Designing a minibinder against a TraR/DksA family regulator

The target is a TraR/DksA family transcriptional regulator from Jatrophihabitans, possibly a single domain of it. The binder is a helical protein of 72 residues.

Target sequence: MSRSTIHIRHDVPSPRLSKEQLAVLRGMLIQQREFRVDQLTELHRPSPSGPLSSPEPEIFRSLVAGARAALHEVQAALWRMEDGHYGRCVTCDGPVEIERLEILPQTSQCMACLRGPSR

Starting binder: STEERVFEFVVKRLPPEDQEIVYELGELAPGLGIDPNLVVFLFQQAKKQGLSSEEARERLIRKLQRFREELQ

Backbone model:
């Protein structure tokens, strides 16, 4: 394919996902981004009294840190879509499993690279 | 652990019937690199797309079980 296709650059990986799959995954990423933004907004809104209104400081810090980390990961995945590198493992350059992306569209590593060497 | 306390905090803000579903989904998450808040998000997203709570449960359990089987 790449040899016969004029204007395909060698530094742009071949598509591993259909346009339909990418559209679904992009929508999932946008929805998670909005979820995390809403989560951070709610965490920083002045809380009414009540046991379920305000987290303990340790829980608050963990929720904020987790939401911020998730936002970064989601944005990096969206950038990979723009660059044409989405769906490729950043470690081994092989495909990330579609079943993994369907649950974790923000992920950048395949299962083998995520696990590392056997223990 | 803090992660368990965070999950409990988030889950308790859901309707009671959804709490049981999310606990069930959360039991499938360990070892998959799935943050507990991600489990809640996935469930709520499915419902926003028009699925009932039971339809969302069935769809997500099937996906998580397949993913766990790949880990085996």
């Amino acid at each position: 394919m790449s040899r016969s296709t004029i204007h395909i650059r060698h530094d742009v990986p071949s598509p591993r996902l259909s346009k339909e799959q990418l559209a679904v995954l992009r929508g999932m990423l946008i929805q998670q981004r909005e979820f995390r933004v809403d989560q951070l907004t709610e965490l920083h809104r002045p809380s009414p009294s009540g046991p379920l209104s305000s987290p303990e400081p340790e829980i608050f810090r963990s929720l904020v840190a987790g939401a911020r980390a998730a936002l970064h990961e989601v944005q990096a995945a969206l950038w990979r879509m723009e660059d044409g590198h989405y769906g490729r493992c950043v470690t081994c350059d092989g495909p990330v499993e579609i079943e993994r992306l369907e649950i974790l569209p923000q992920t950048s590593q395949c299962m083998a690279c995520l696990r590392g060497p056997s223990r | 652990s803090t992660e368990e306390r965070v999950f409990e905090f988030v889950v308790k803000r859901l309707p009671p019937e959804d709490q049981e579903i999310v606990y069930e989904l959360g039991e499938l998450a360990p070892g998959l690199g799935i943050d507990p808040n991600l489990v809640v998000f996935l469930f709520q997203q499915a419902k926003k797309q028009g699925l009932s709570s039971e339809e969302a449960r069935e769809r997500l359990i099937r996906k998580l079980q397949r993913f766990r089987e790949e880990l085996q």

The site has three parts. Binder helix 1 lies against target L52, P55, E56, E58, I59 and L63. Helix 3 and the loop before it meet target Q31, Q32, F35, R36, Q39 and L104. Helix 4 covers target E99, R100, I103, L104 and M111 and reaches R115.

Nothing here is measured: structures and binding effects alike are computational predictions. Each mutant is built from and compared with the best design so far, the incumbent. Residues belong to the binder unless marked as the target's.

We begin with V6F and E70D. V6 packs on target I59 and L63, and E70 sits near the like charge of target E99. Predicted binding is greatly diminished. No reliable pose emerges; phenylalanine may be too bulky here, while aspartate keeps the repulsive charge.

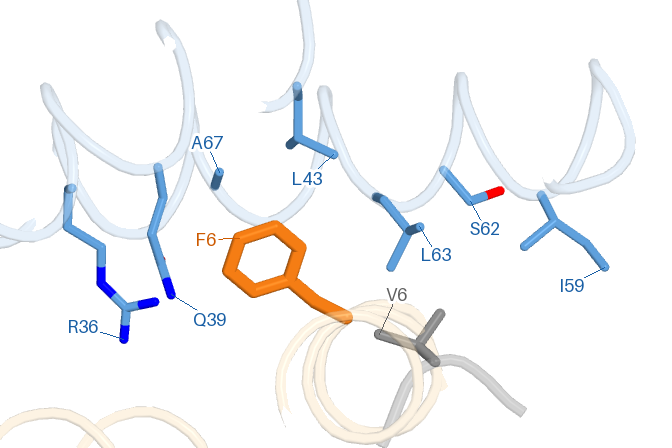
V6F near target I59, S62 and L63, with the old side chain in gray, the new one in orange and target residues in blue. The close-ups each come from a single predicted structure, whose polar contacts are dashed; the text goes by what most predictions agree on, which may be fewer bonds.

Next come F9L and L64Y. F9 rests on target P55, I59 and L63, while L64 grazes target I103. The model reports severely impaired binding. It cannot place the binder with confidence, perhaps because leucine covers less of the nonpolar patch or tyrosine crowds helix 4.

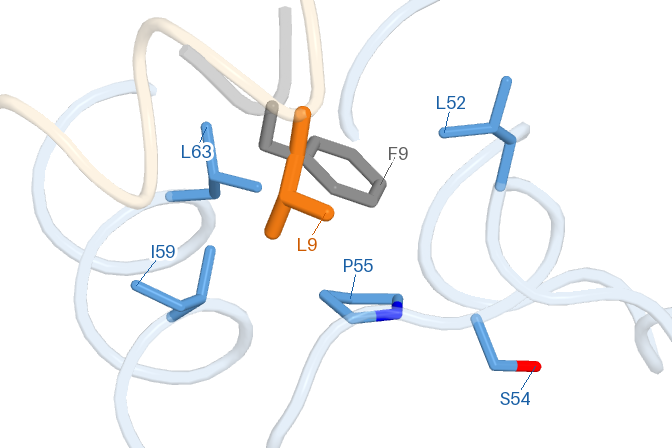
F9L overlaid on the incumbent's pose, with target P55, I59 and L63.

Consider L32E and D35N. L32 only brushes target R100 and L104, and D35 forms a salt bridge with target R36. This mutant is predicted to bind about as strongly as the incumbent. E32 pairs with target R115, packs on target M111 and makes a backbone hydrogen bond with target R100, but N35 holds no steady contact. Gains and losses may cancel, and neither replacement is kept.

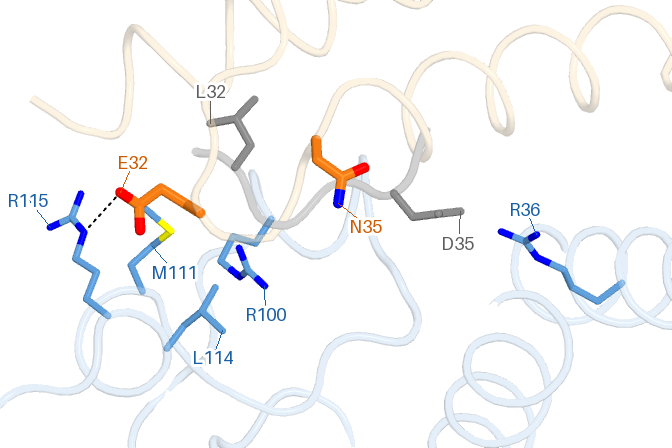
L32E and D35N with target R36, R100, M111 and R115.

V6I and K63A alter the valine on target I59 and L63 and a lysine that packs on target I103. Binding is expected to decrease sharply. The pose becomes uncertain; even one extra carbon may crowd position 6, or the lysine's long stem may be missed.

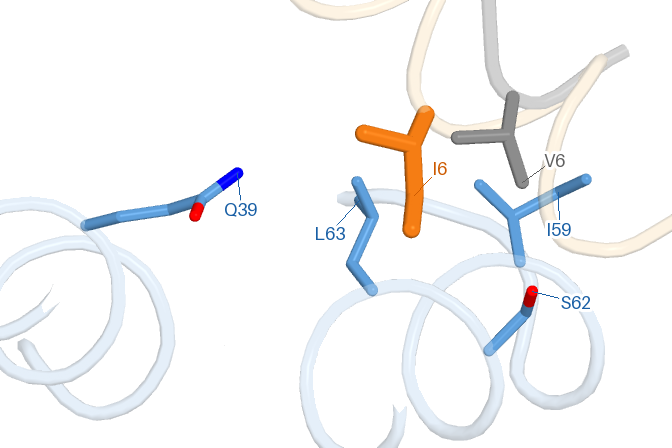
V6I overlaid on the incumbent's pose, with target I59, S62 and L63.

F9N and R13T replace the ring on target P55, I59 and L63 and an arginine that packs on target L52 and hydrogen-bonds to the backbone of target S53. If tested, the mutant should come out far behind the incumbent. No dependable pose is found, plausibly because small polar side chains cover this nonpolar surface poorly.

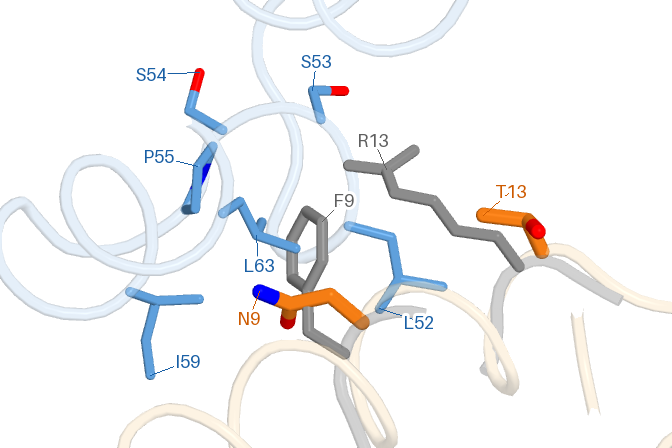
F9N and R13T overlaid on the incumbent's pose, with target L52, S53, P55 and I59.

Here T2S and R5Y are examined. T2 hydrogen-bonds to target E58, while R5 forms salt bridges with target E56 and E58 and packs on target I59. Predicted binding is much diminished. The placement is unreliable, and losing a positive charge beside two glutamates is a likely contributor.

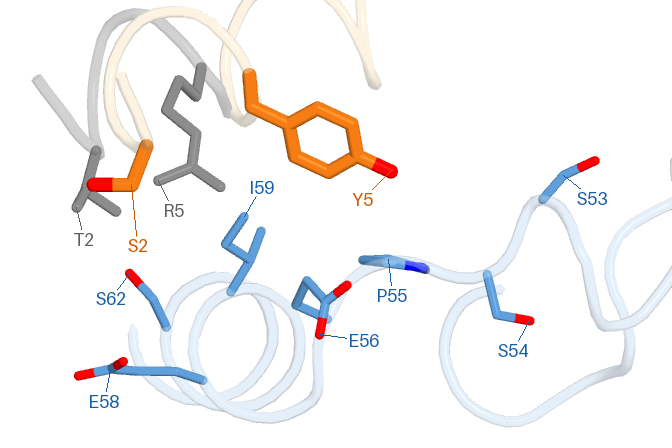
R5Y and T2S near target E56, E58 and I59.

L32Q and F41L change the leucine skimming target R100 and L104 and the ring lying on target Q31, Q32 and F35. Model output indicates badly impaired binding, with no trustworthy pose. Since position 32 accepted a polar residue earlier, suspicion falls on the loss of the flat ring.

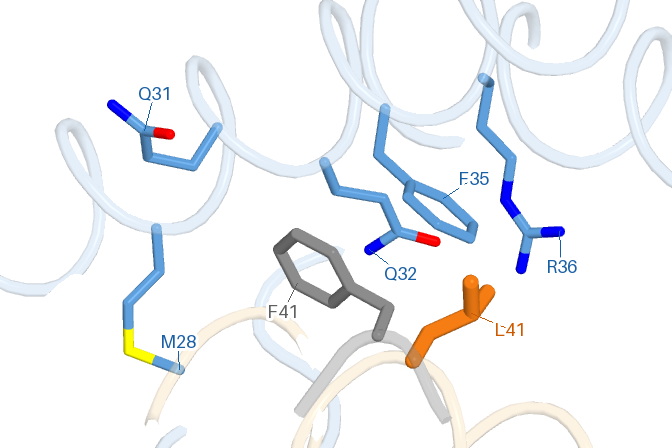
F41L overlaid on the incumbent's pose, with target Q31, Q32 and F35.

Now take L38Q and L71Q. L38 packs on target L104; L71 packs on target M111 and makes a backbone hydrogen bond with target R115. In this mutant, modelled binding is far stronger, and it becomes the incumbent. Q38 still touches target L104 but adds hydrogen bonds to target Q32, R36, Q106 and the backbone of I103, while Q71 keeps only the packing. The amide at 38 probably satisfies polar groups that leucine could merely cover.

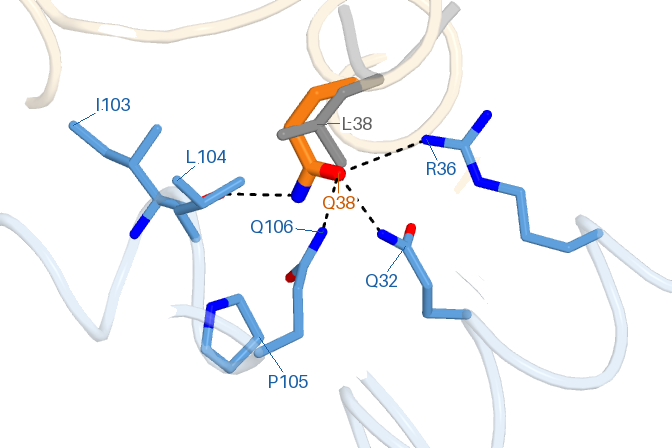
L38Q among target Q32, R36, I103, L104 and Q106.

L32I and Q71V follow. L32 now lightly touches target R100 and M111, and Q71 packs on target M111. Binding is expected to stay roughly level, and the incumbent stands. I32 makes no lasting contact and V71 preserves the packing, so both positions seem fairly permissive.

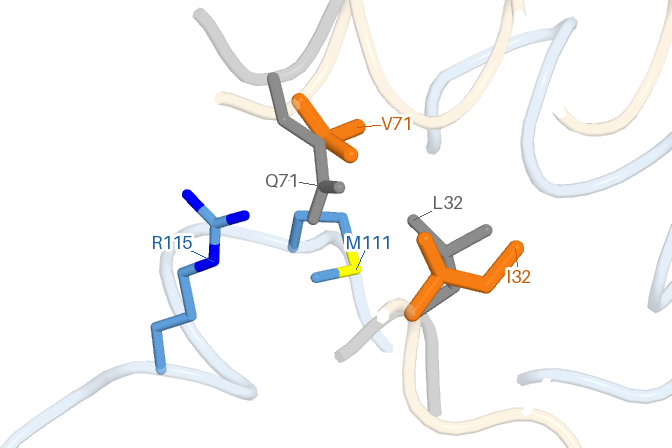
Q71V and L32I with target M111 and R115.

R13V and R66K remove two arginines. R13 packs on target L52 and bonds to its backbone; R66 packs on target E99 and forms a salt bridge with it. The mutant should finish about even with the incumbent, which stays. V13 packs on target P51 and L52, and K66 keeps its packing without the bridge. Nonpolar contact may compensate for the lost polar bonds.

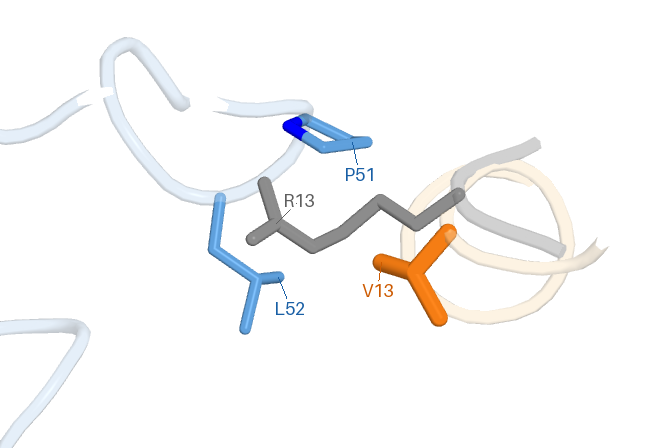
R13V beside target P51 and L52.

We turn to F41Y and E70A. F41 lies on target Q31, Q32 and F35, and E70 presses against the similarly charged target E99. Predicted binding is enhanced, and both replacements carry forward. Y41 stays on target Q32 and F35 and hydrogen-bonds to the Q32 backbone, while A70 touches target E99 without repulsion. Either could help. Elsewhere, K63 gains a hydrogen bond to the backbone of target E102 and Q71 one to target R115, while Q38 loses its bond to target R36.

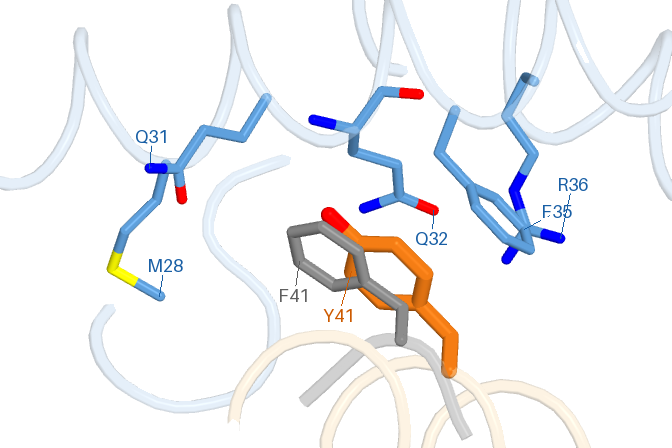
F41Y against target Q31, Q32 and F35.

F9G and L64N alter the ring now spanning target L52, P55, I59 and L63 and the leucine at the edge of target I103. The model gives heavily impaired binding. No convincing pose remains. Glycine removes the side chain and tends to destabilize helices, and asparagine at 64 may disturb the binder's own packing.

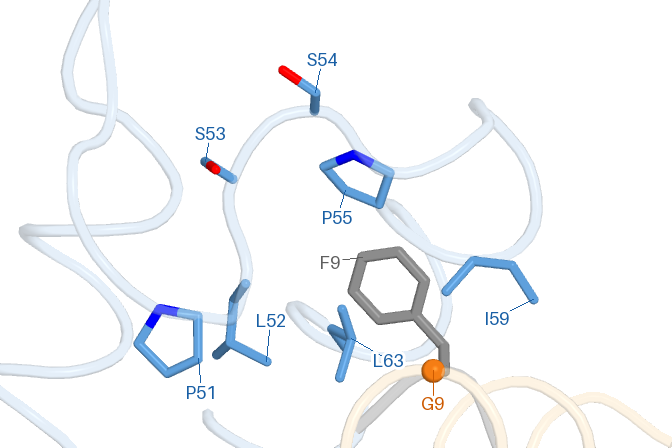
F9G overlaid on the incumbent's pose, with target L52, P55, I59 and L63.

Y41F and Q71L restore two original residues. Y41 bonds to the backbone of target Q32, while Q71 contacts target M111 and R115. Computed binding is about as strong as in the incumbent, which is retained. Both hydrogen bonds vanish but the packing persists. This suggests, without proving, that L38Q and E70A account for most of the earlier gains.

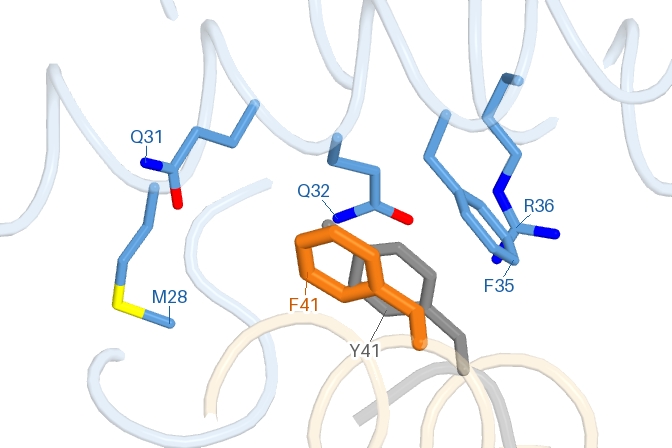
Y41F against target Q31, Q32 and F35.

Now Y41F is paired with Q71F, again replacing the partners of target Q32 and F35 and of target M111 and R115. Binding is expected to decrease. F41 packs as before, and F71 lies on target M111 and R115. Only position 71 differs from the previous mutant, so the ring there appears responsible, perhaps through its bulk; the contacts alone do not explain it.

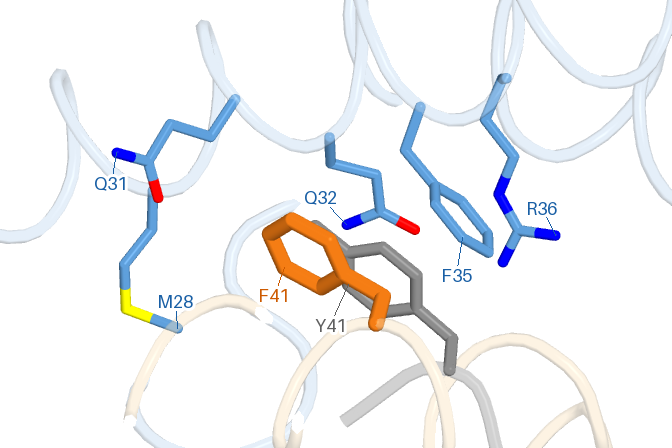
Y41F, from the mutant with Q71F, near target Q31, Q32 and F35.

Consider R5Y with F9Y. R5 pairs with target E58 and packs on target I59, while F9 covers target L52, P55, I59 and L63. The prediction puts this mutant far behind the incumbent. Y9 keeps that packing and adds a hydrogen bond to the backbone of target S53, but Y5 retains only the packing on target I59. The missing salt bridge is the likelier cause, although burying a hydroxyl at 9 could also be costly.

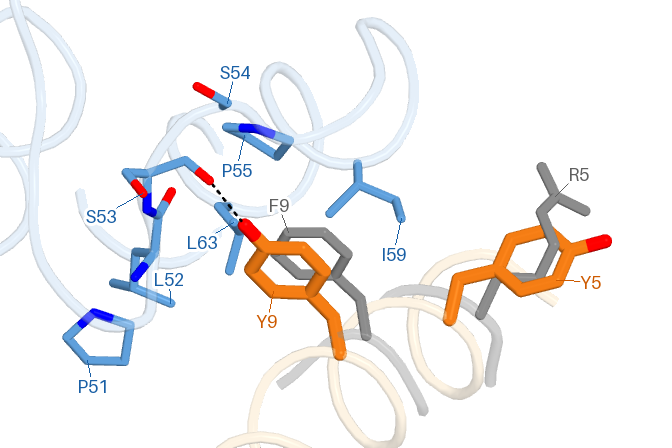
F9Y and R5Y with target S53, P55, I59 and L63.

Here V6Y and F9I are examined. V6 contacts target I59, S62 and L63, next to F9 on the same nonpolar patch. Modelled binding is greatly diminished. The binder shifts: Y6 lands on target Q39 and L63, I9 loses steady contact, and R5 parts from target E58. Swapping the small and large side chains probably spoils the fit of helix 1.

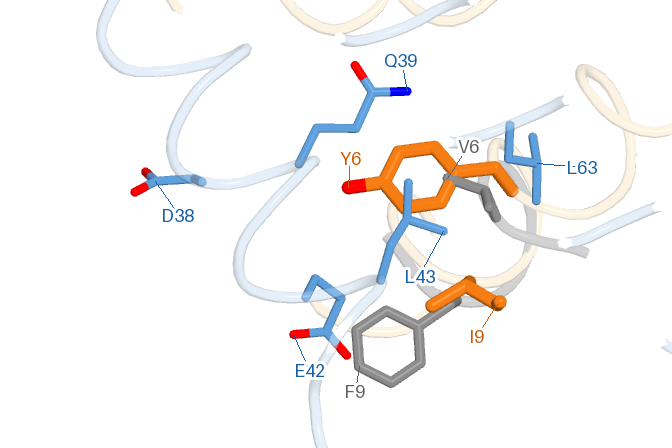
V6Y and F9I with target Q39, E42 and L63, the earlier binder superimposed on the mutant's pose.

Next are L42G and A70V. L42 packs on target I103, and A70 on target E99. The model returns strongly impaired binding. G42 loses its contact, while V70 still touches target E99. Lost packing is a plausible cause, and both new residues also favor helices less than those they replace.

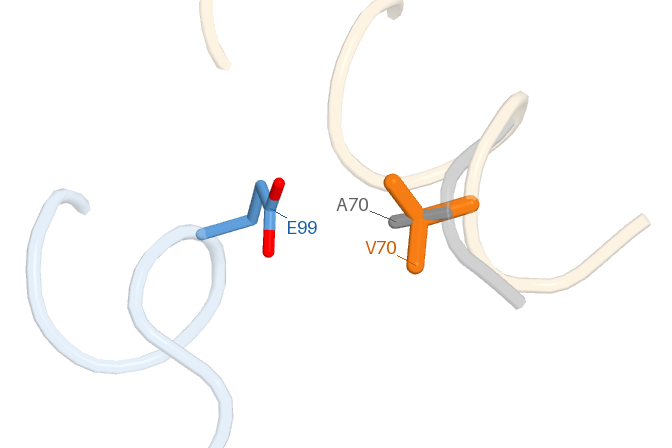
A70V beside target E99.

R13E and Q45R change an arginine that now packs on target P51 and bonds to its backbone, and a glutamine resting on target Q31. Predicted binding is far weaker than in the incumbent. E13 only skims target S53, R45 hardly reaches target Q31, and K63 loses its bond to target E102. Since valine was tolerated at 13, lost packing or added negative charge seems a better explanation there than the missing positive charge.

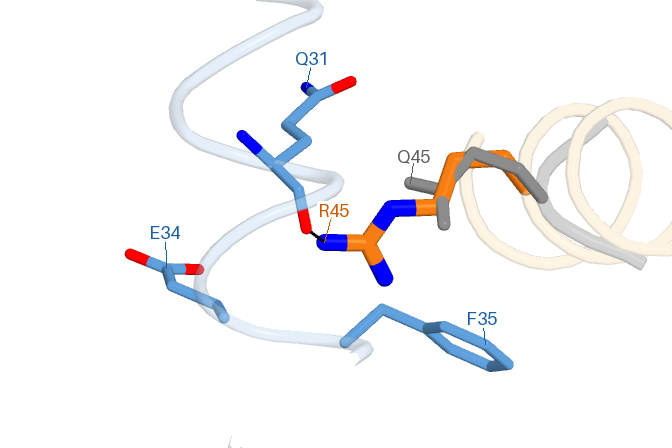
Q45R near target Q31, E34 and F35.

Now take N37D and F67Y. N37 has no steady contact, while F67 packs on target E99, R100, I103 and M111. Binding is expected to increase, and the mutant becomes the incumbent. D37 forms a salt bridge with target R36, and Y67 hydrogen-bonds to target R100 while keeping most of the packing, though Q71 loses its bond to target R115. Each replacement gives an arginine a polar partner, so either may contribute.

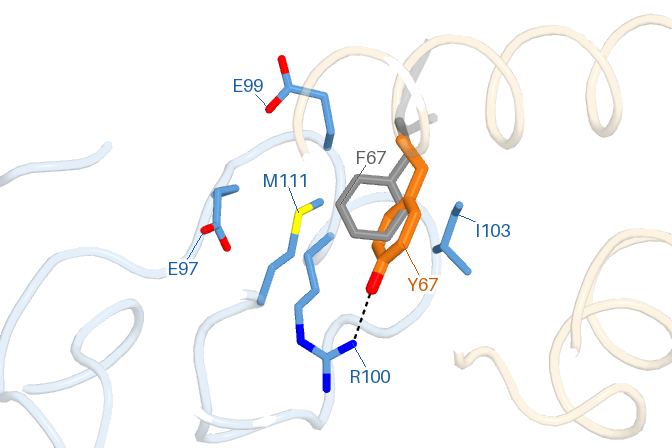
F67Y among target E99, R100, I103 and M111.

This mutant is the best overall. It carries N37D, L38Q, F41Y, F67Y, E70A and L71Q, has a confidently modelled interface, and is predicted to bind far better than the starting design.

Final binder: STEERVFEFVVKRLPPEDQEIVYELGELAPGLGIDPDQVVYLFQQAKKQGLSSEEARERLIRKLQRYREAQQ

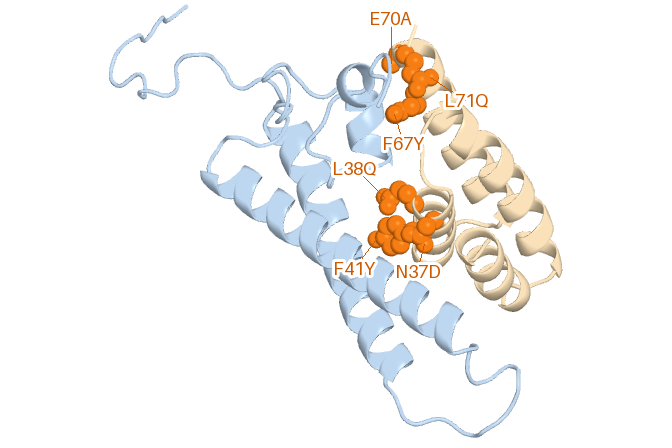
The final complex, with the target in pale blue, the binder in pale orange and side chains that differ from the start as orange spheres.

What does this target want? Because replacements came in pairs, most single-position preferences are inferences. On helix 1, the predictions favor arginine at 5 beside target E56 and E58, a compact valine at 6, and phenylalanine at 9 over target P55, I59 and L63. On helix 3, they favor an acid at 37 for target R36, glutamine at 38 for target Q106 and the I103 backbone, an aromatic ring at 41 on target Q32 and F35, and leucine at 42 on target I103. On helix 4, they favor lysine at 63 against target I103, tyrosine at 67 against target R100 and M111, and alanine at 70 next to target E99. Positions 32 and 66 appear more forgiving, as does 71 with a medium-sized side chain. The predictions argue against bulk at 6, replacing R5 or F9, glycine at helical contacts, acids at 13 or 70, and phenylalanine at 71.